# Editing a nanobody against an ATP-binding cassette protein

How does a binder grip a helical surface where greasy and charged side chains lie side by side? It must cover the nonpolar patches without stranding polar groups that give up their water. The target is an ATP-binding cassette domain-containing protein from Enterobacterales, possibly just one domain of it.

Target sequence: LGMVFQNFNLFPHMTVLANCTFALKLALRMAGAQAEAVARDYLQKVNVLDQAEKYPGELSGGQQQRVAIARALCLQ

Starting nanobody: QVQLVESGGGLVQPRGSLRLSCAASGFTLGNYAMSWYRQAPGKEREMVSTITSSGGYTNYSDSVKGRFTISRDNAKNTVYLHMNSLKPEDTAVYYCNAIFYPNGPWGQGTQVTVSS

Backbone model:
Amino acid sequence: LGMVFQNFNLFPHMTVLANCTFALKLALRMAGAQAEAVARDYLQKVNVLDQAEKYPGELSGGQQQRVAIARALCLQ
Amino acid sequence: QVQLVESGGGLVQPRGSLRLSCAASGFTLGNYAMSWYRQAPGKEREMVSTITSSGGYTNYSDSVKGRFTISRDNAKNTVYLHMNSLKPEDTAVYYCNAIFYPNGPWGQGTQVTVSS
Repeated sequence: LGMVFQNFNLFPHMTVLANCTFALKLALRMAGAQAEAVARDYLQKVNVLDQAEKYPGELSGGQQQRVAIARALCLQ
Repeated sequence: QVQLVESGGGLVQPRGSLRLSCAASGFTLGNYAMSWYRQAPGKEREMVSTITSSGGYTNYSDSVKGRFTISRDNAKNTVYLHMNSLKPEDTAVYYCNAIFYPNGPWGQGTQVTVSS
């Protein structure tokens, strides 16, 4: 399940934050408040936390790649 | 040896205040988001509050929002829960836990009792 999320593009109709929290809730059954905290921690590690409320279409390709990395790291 | 030790509980009157502490040993707390939980008699354990590893974002359950404040001091390897305007329904054993620590440690918890 984690590999499936790593291989897909970001969901374009979800925010950056929602892309990460959706993966945490679905794959790991994490509670919403905890999923948000974990997602924010990993988005900070890849230096795109300031884009958390934006949608993938508003990001540069490099920013999208870093969000995808953060999502994959959330799923370890 | 990995441990979490909760402290600061006690008996308090309604509308009183308490500060709970959660001290970690054997691992670096600052690497993890942390949550406080509570478990009242006859009820399931519930999440109360969560804080990111750096402390930059906090979240609260609706039942405690506006009354409780979570904070952390990563230099002291400690997380806090400042509880204000306490109510009898806040009576529970309170626990802290690190999110994503494999087989994460649970402490004994600390009892908070709010008298009527």

Every structure and binding outcome here comes from computation rather than experiment. Numbering is sequential along each chain, not by an antibody scheme. Each step edits the binder and is compared with the reference, the best design so far.

At the start, the binder's S35 and Y37 hydrogen-bond to target Q34. Its CDR2 loop lies along the helix from target A33 to D41, while I99 and F100 in CDR3 reach a largely nonpolar patch around target V38.

## Step 1: S53R/Y57F

Q: Is S53R/Y57F predicted to improve on the reference or regress?

A: It regresses. In CDR2, S53 hydrogen-bonds to target D41 through both backbone and side chain, and Y57 hydrogen-bonds to target E36. Arginine is much longer than serine, and phenylalanine lacks tyrosine's hydroxyl. The variant cannot be placed reliably, and either edit could be responsible.

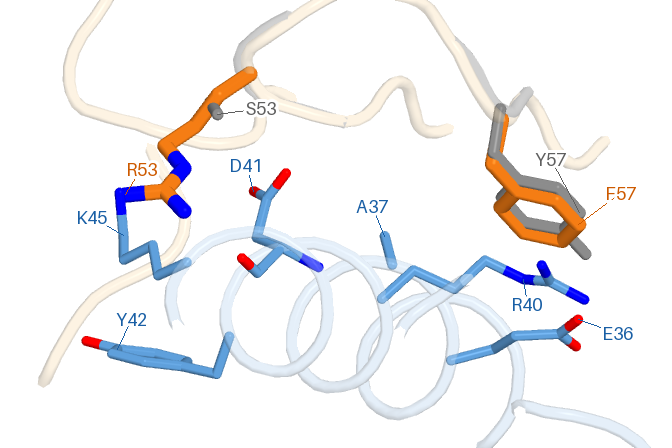
S53R/Y57F overlaid on the earlier pose near target E36, R40 and D41, with old side chains gray, new ones orange and target residues blue. Dashes in these pictures mark polar contacts in a single prediction; the discussion ignores those that don't recur across predictions.

## Step 2: T52K

Q: What does T52K do to predicted affinity?

A: It lowers it. The binder's T52 rests against target A37 and D41, whereas the lysine variant finds no dependable pose. A positive charge near aspartate looks attractive, but the long chain probably does not fit.

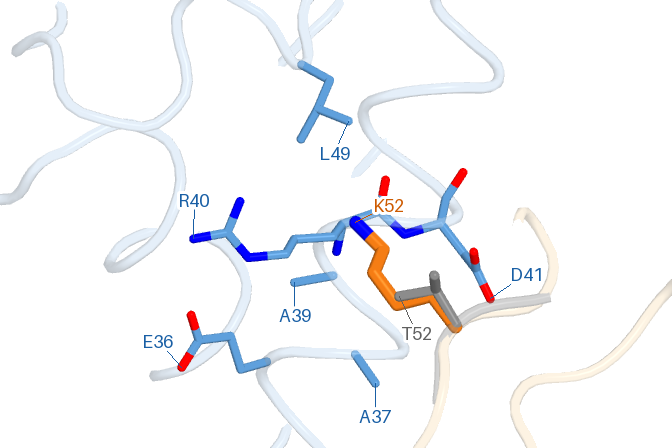
T52K overlaid on the earlier pose near target A37, R40 and D41.

## Step 3: Y57W

Q: Does Y57W compromise modelled binding?

A: No, it strengthens it. Tryptophan gives up the hydrogen bond to target E36 but lies across target A33, E36, A37 and R40. Its broad ring, covering alanines and the carbon stems of charged residues, apparently outweighs both that bond and a lost contact between binder F100 and target Y42. This variant becomes the reference.

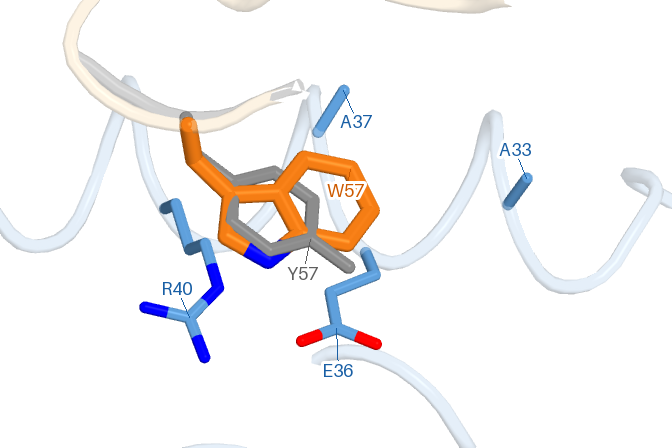
Y57W beside target A33, E36, A37 and R40.

## Step 4: S35L

Q: Is S35L an improvement or a regression in predicted binding?

A: A large regression. In the reference, this CDR1 serine only grazes target Q34, yet leucine leaves the binding mode unresolved. A bulky nonpolar group may crowd the glutamine's polar amide.

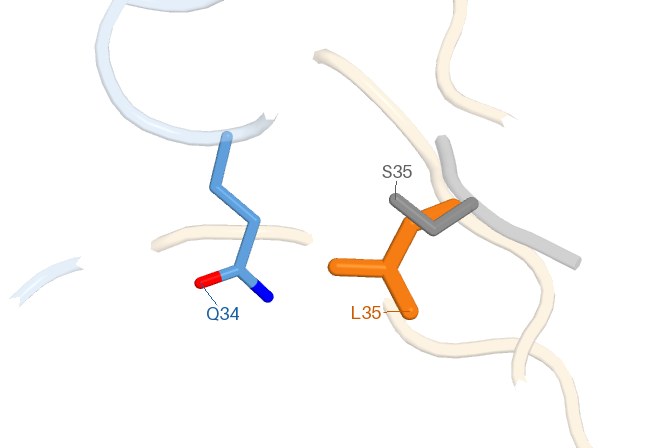
S35L beside target Q34.

## Step 5: S53D/I99V

Q: How does S53D/I99V change the expected affinity?

A: It lowers it sharply, and no trustworthy pose emerges. Aspartate puts a negative charge where serine bonded to the negative target D41. Valine shortens the side chain that met target Q34 and V38. Repulsion is a plausible cause, but the edits are not separated.

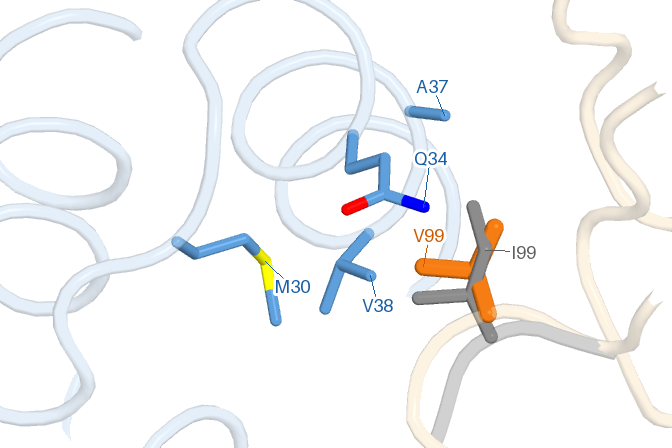
I99V overlaid on the earlier pose near target M30, Q34 and V38.

## Step 6: Y32R/S53L

Q: Is binding predicted to suffer with Y32R/S53L?

A: Yes. In CDR1, Y32 brushes target D41, while R32 finds no lasting partner. L53 keeps the backbone bond to D41 but replaces the side-chain bond with simple contact, a likely cost beside a carboxylate. Binder I99 gains contact with target M30, yet the pair still falls short.

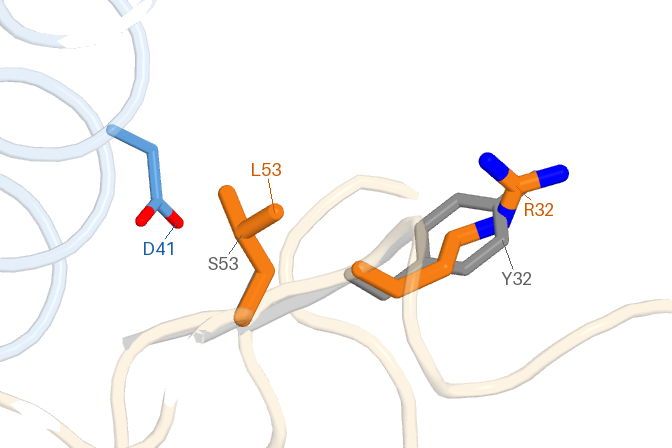
Y32R/S53L beside target D41.

## Step 7: T52S

Q: Does the model rate T52S as an improvement or a regression?

A: A regression. Threonine here leans on target A37 and R40, while serine only skims A37 and D41. Since lysine also does worse, the position seems to need a compact residue that still fills the gap, as threonine's methyl group can.

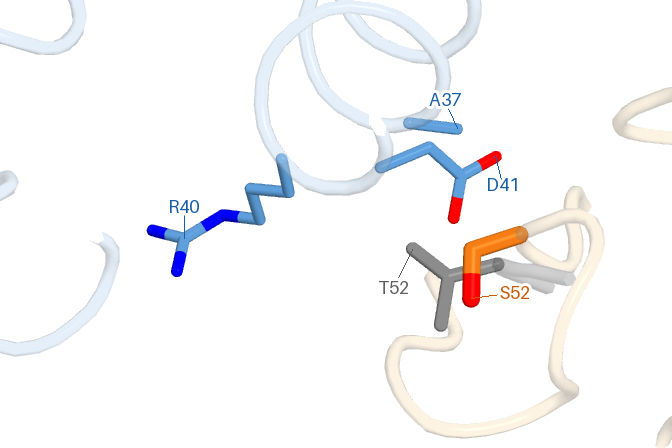
T52S beside target A37, R40 and D41.

## Step 8: W57L

Q: What happens to computed affinity with W57L?

A: It falls steeply. Tryptophan spans target A33, E36, A37 and R40, and with leucine the complex has no convincing arrangement. Hydrophobicity alone seems insufficient, with a wide, flat ring better suited to this face of the helix.

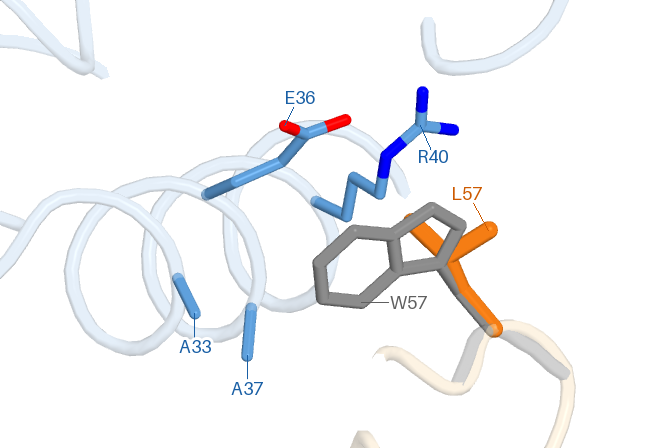
W57L overlaid on the earlier pose near target A33, E36, A37 and R40.

## Step 9: T50V/F100Y

Q: Does T50V/F100Y compromise predicted binding?

A: No, it strengthens it. In CDR2, T50 makes only glancing contacts, whereas the similarly shaped but nonpolar valine settles against target A33. F100 touches target L24, L28, M30 and V38. Tyrosine keeps L28 and M30, adds C74, and hydrogen-bonds to the target backbone at C74 and Q76. Either edit could contribute, and both enter the reference.

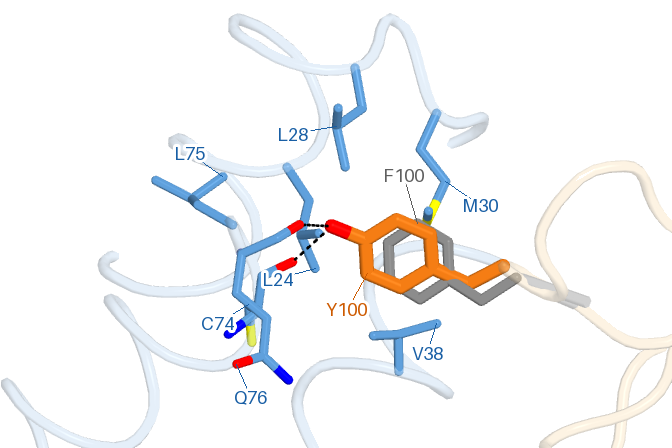
F100Y among target L28, M30, V38, C74 and Q76.

## Step 10: V50F/Y100Q

Q: Is V50F/Y100Q expected to be an advance or a setback?

A: A large setback. The pose shifts, with F50 meeting target E36, A37 and R40 instead of A33. Q100 still bonds to the target's C74 backbone and touches V38, but leaves L28 and M30. Binder T52 gains a hydrogen bond to target Q44, while binder S35 and Y37 lose theirs to Q34. Extra bulk at 50, the missing ring at 100, or both may be responsible.

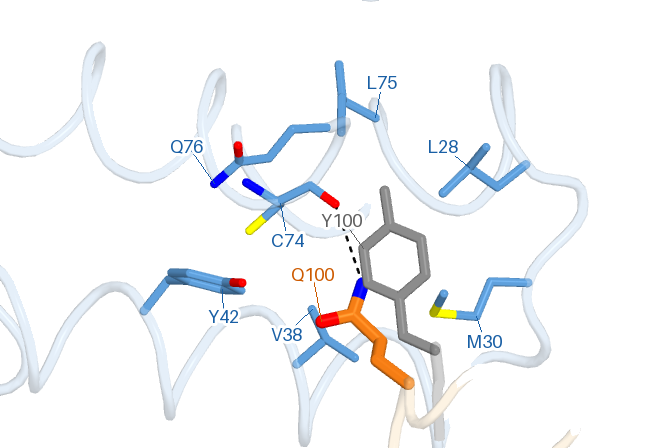
Y100Q among target L28, M30, V38 and C74.

## Step 11: W57Y

Q: What does W57Y do to modelled affinity?

A: It lowers it. Tyrosine restores the hydrogen bond to target E36 and, like tryptophan in this reference, touches E36, A37 and R40. The contacts alone do not explain the drop, but it agrees with step 3 and suggests that ring area matters more than this bond.

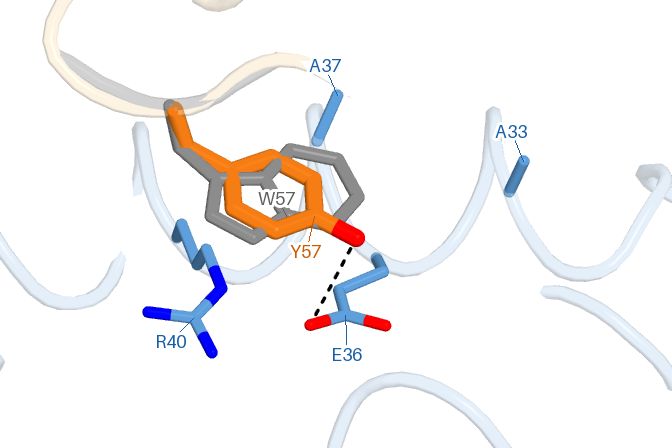
W57Y beside target E36, A37 and R40.

## Step 12: S53N

Q: Does S53N weaken binding in the prediction?

A: Yes. Asparagine retains the backbone bond to target D41, but its side chain merely touches the aspartate. Being polar is apparently not enough, and serine's short reach probably puts its hydroxyl just where the carboxylate can accept a bond.

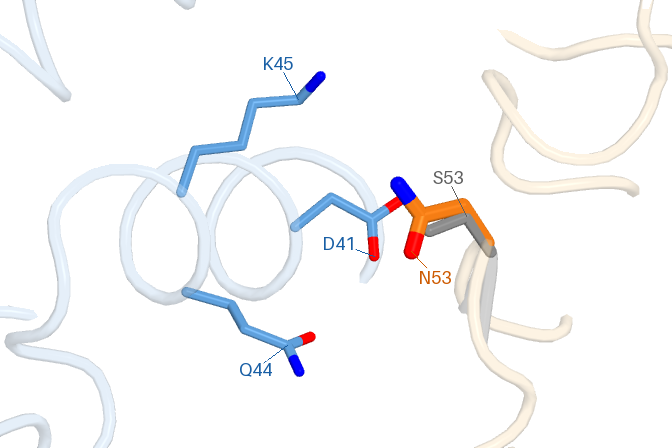
S53N beside target D41, Q44 and K45.

## Step 13: L29F/P102R

Q: Is L29F/P102R a predicted improvement or a regression?

A: An improvement. In CDR3, P102 has no persistent contact, whereas arginine reaches a target loop, lying against M30 and hydrogen-bonding to the backbone of neighbouring L28. Binder W57 regains target A33, and Y100 trades target L28 and the Q76 bond for V38 and Y42. Position 29 in CDR1 makes no stable contact before or after, so arginine is the likelier contributor, though it is not tested alone. Both edits join the reference.

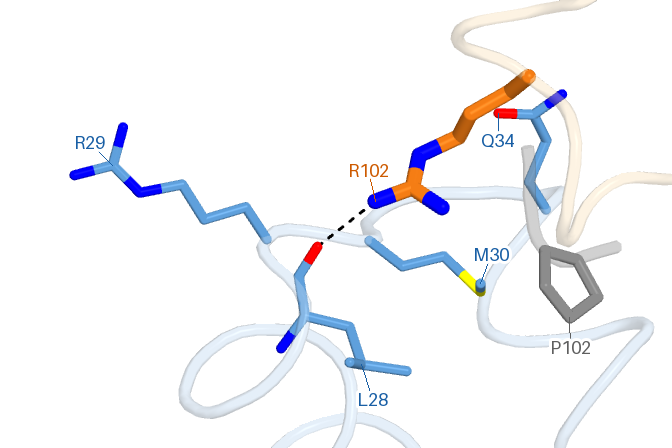
P102R near target L28, R29 and M30, with the old binder overlaid on the new pose.

## Step 14: V50T

Q: How does predicted affinity respond to V50T?

A: It drops. Valine's contact with target A33 gives way to faint touches on A33, Q34 and A37. Swapping a methyl for a hydroxyl barely changes size, so nonpolar character probably matters here. This isolates a benefit of valine that step 9 could not.

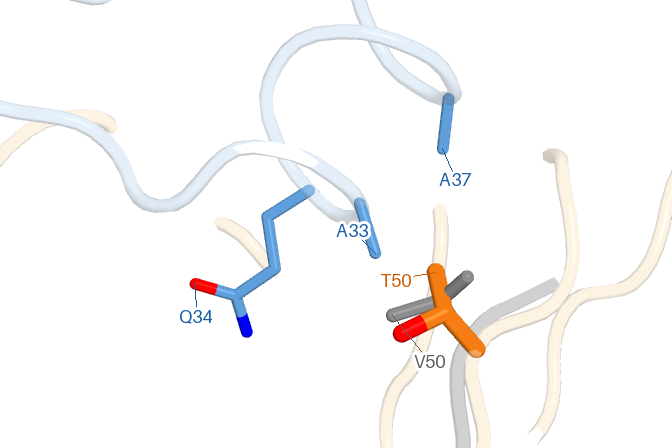
V50T beside target A33, Q34 and A37.

## Step 15: T52H/R102K

Q: Is computed binding compromised by T52H/R102K?

A: Yes, severely, and the variant has no reliable placement. Histidine brings a ring to the spot where threonine meets target A37 and D41. Lysine keeps arginine's charge but lacks its flat, multi-donor tip, which may matter for bonding to the target's L28 backbone. The loss cannot be assigned to one edit.

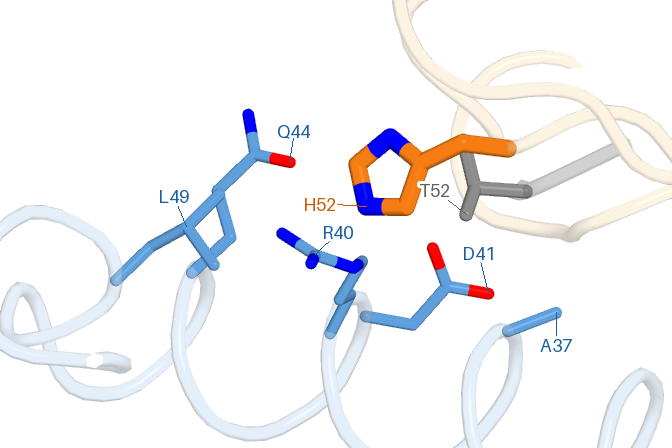
T52H beside target A37, R40 and D41.

## Step 16: S53P/R102Y

Q: Does S53P/R102Y improve or worsen predicted binding?

A: It worsens it greatly, leaving the pose uncertain. Proline has neither a backbone NH nor a hydroxyl to offer target D41. Tyrosine puts a stiff ring where a flexible arginine reached target L28 and M30. Either change could cause the loss.

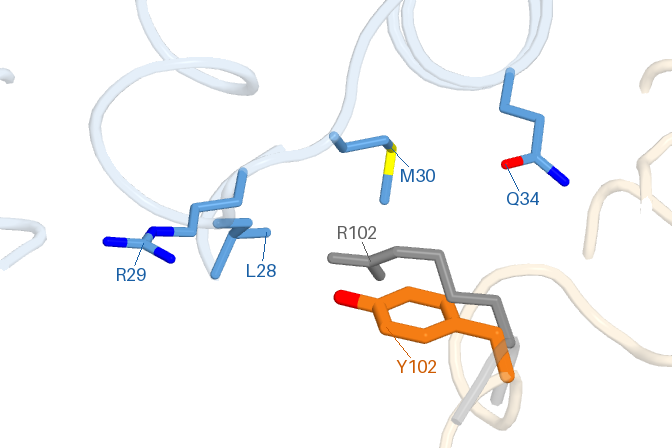
R102Y overlaid on the earlier pose near target L28, R29 and M30.

## Step 17: V50A/I99G

Q: What is V50A/I99G expected to do to affinity?

A: Lower it substantially. A50 still touches target A33, but glycine exchanges isoleucine's contacts with target M30, Q34 and V38 for a backbone bond to Q34. The binder's own A33 and S35 gain contacts, while W57 loses target A33 and R102 loses L28 and M30. Removing so much nonpolar bulk probably hollows the interface, though each edit's share is unknown.

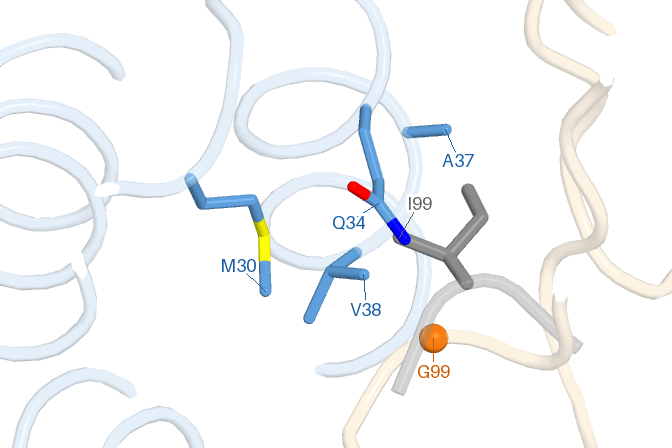
I99G beside target M30, Q34 and V38.

## The best design

The best design is the reference from step 13, carrying L29F/T50V/Y57W/F100Y/P102R. It is predicted to bind far better than the start, with a confidently modelled interface.

Final sequence: QVQLVESGGGLVQPRGSLRLSCAASGFTFGNYAMSWYRQAPGKEREMVSVITSSGGWTNYSDSVKGRFTISRDNAKNTVYLHMNSLKPEDTAVYYCNAIYYRNGPWGQGTQVTVSS

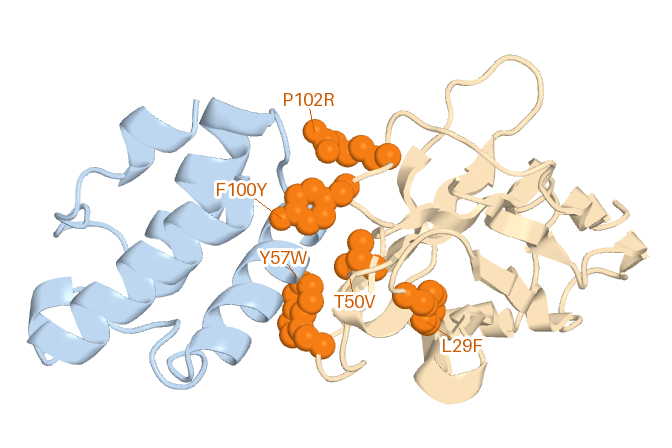
The whole final complex, with the target pale blue, the binder pale orange and side chains that differ from the start as orange spheres.

## What this target wants

Along the target helix, the predictions favor a broad aromatic at binder position 57, with tryptophan ahead of tyrosine and far ahead of leucine. They favor nonpolar valine at 50 against target A33, compact threonine at 52, and serine at 53 to hydrogen-bond with target D41. Binder S35 and Y37 supply polar partners for target Q34.

In CDR3, the favored combination has I99 covering target M30, Q34 and V38. Y100 lies against that patch and bonds to the target's C74 backbone, while R102 reaches the L28 backbone. Evidence for these three comes only from paired edits, so it is less certain.

The predictions argue against leucine at 35, lengthening or trimming threonine 52, and replacing serine 53. They also caution against choosing by charge or hydrogen bonds alone, since fit to this surface appears to count for more.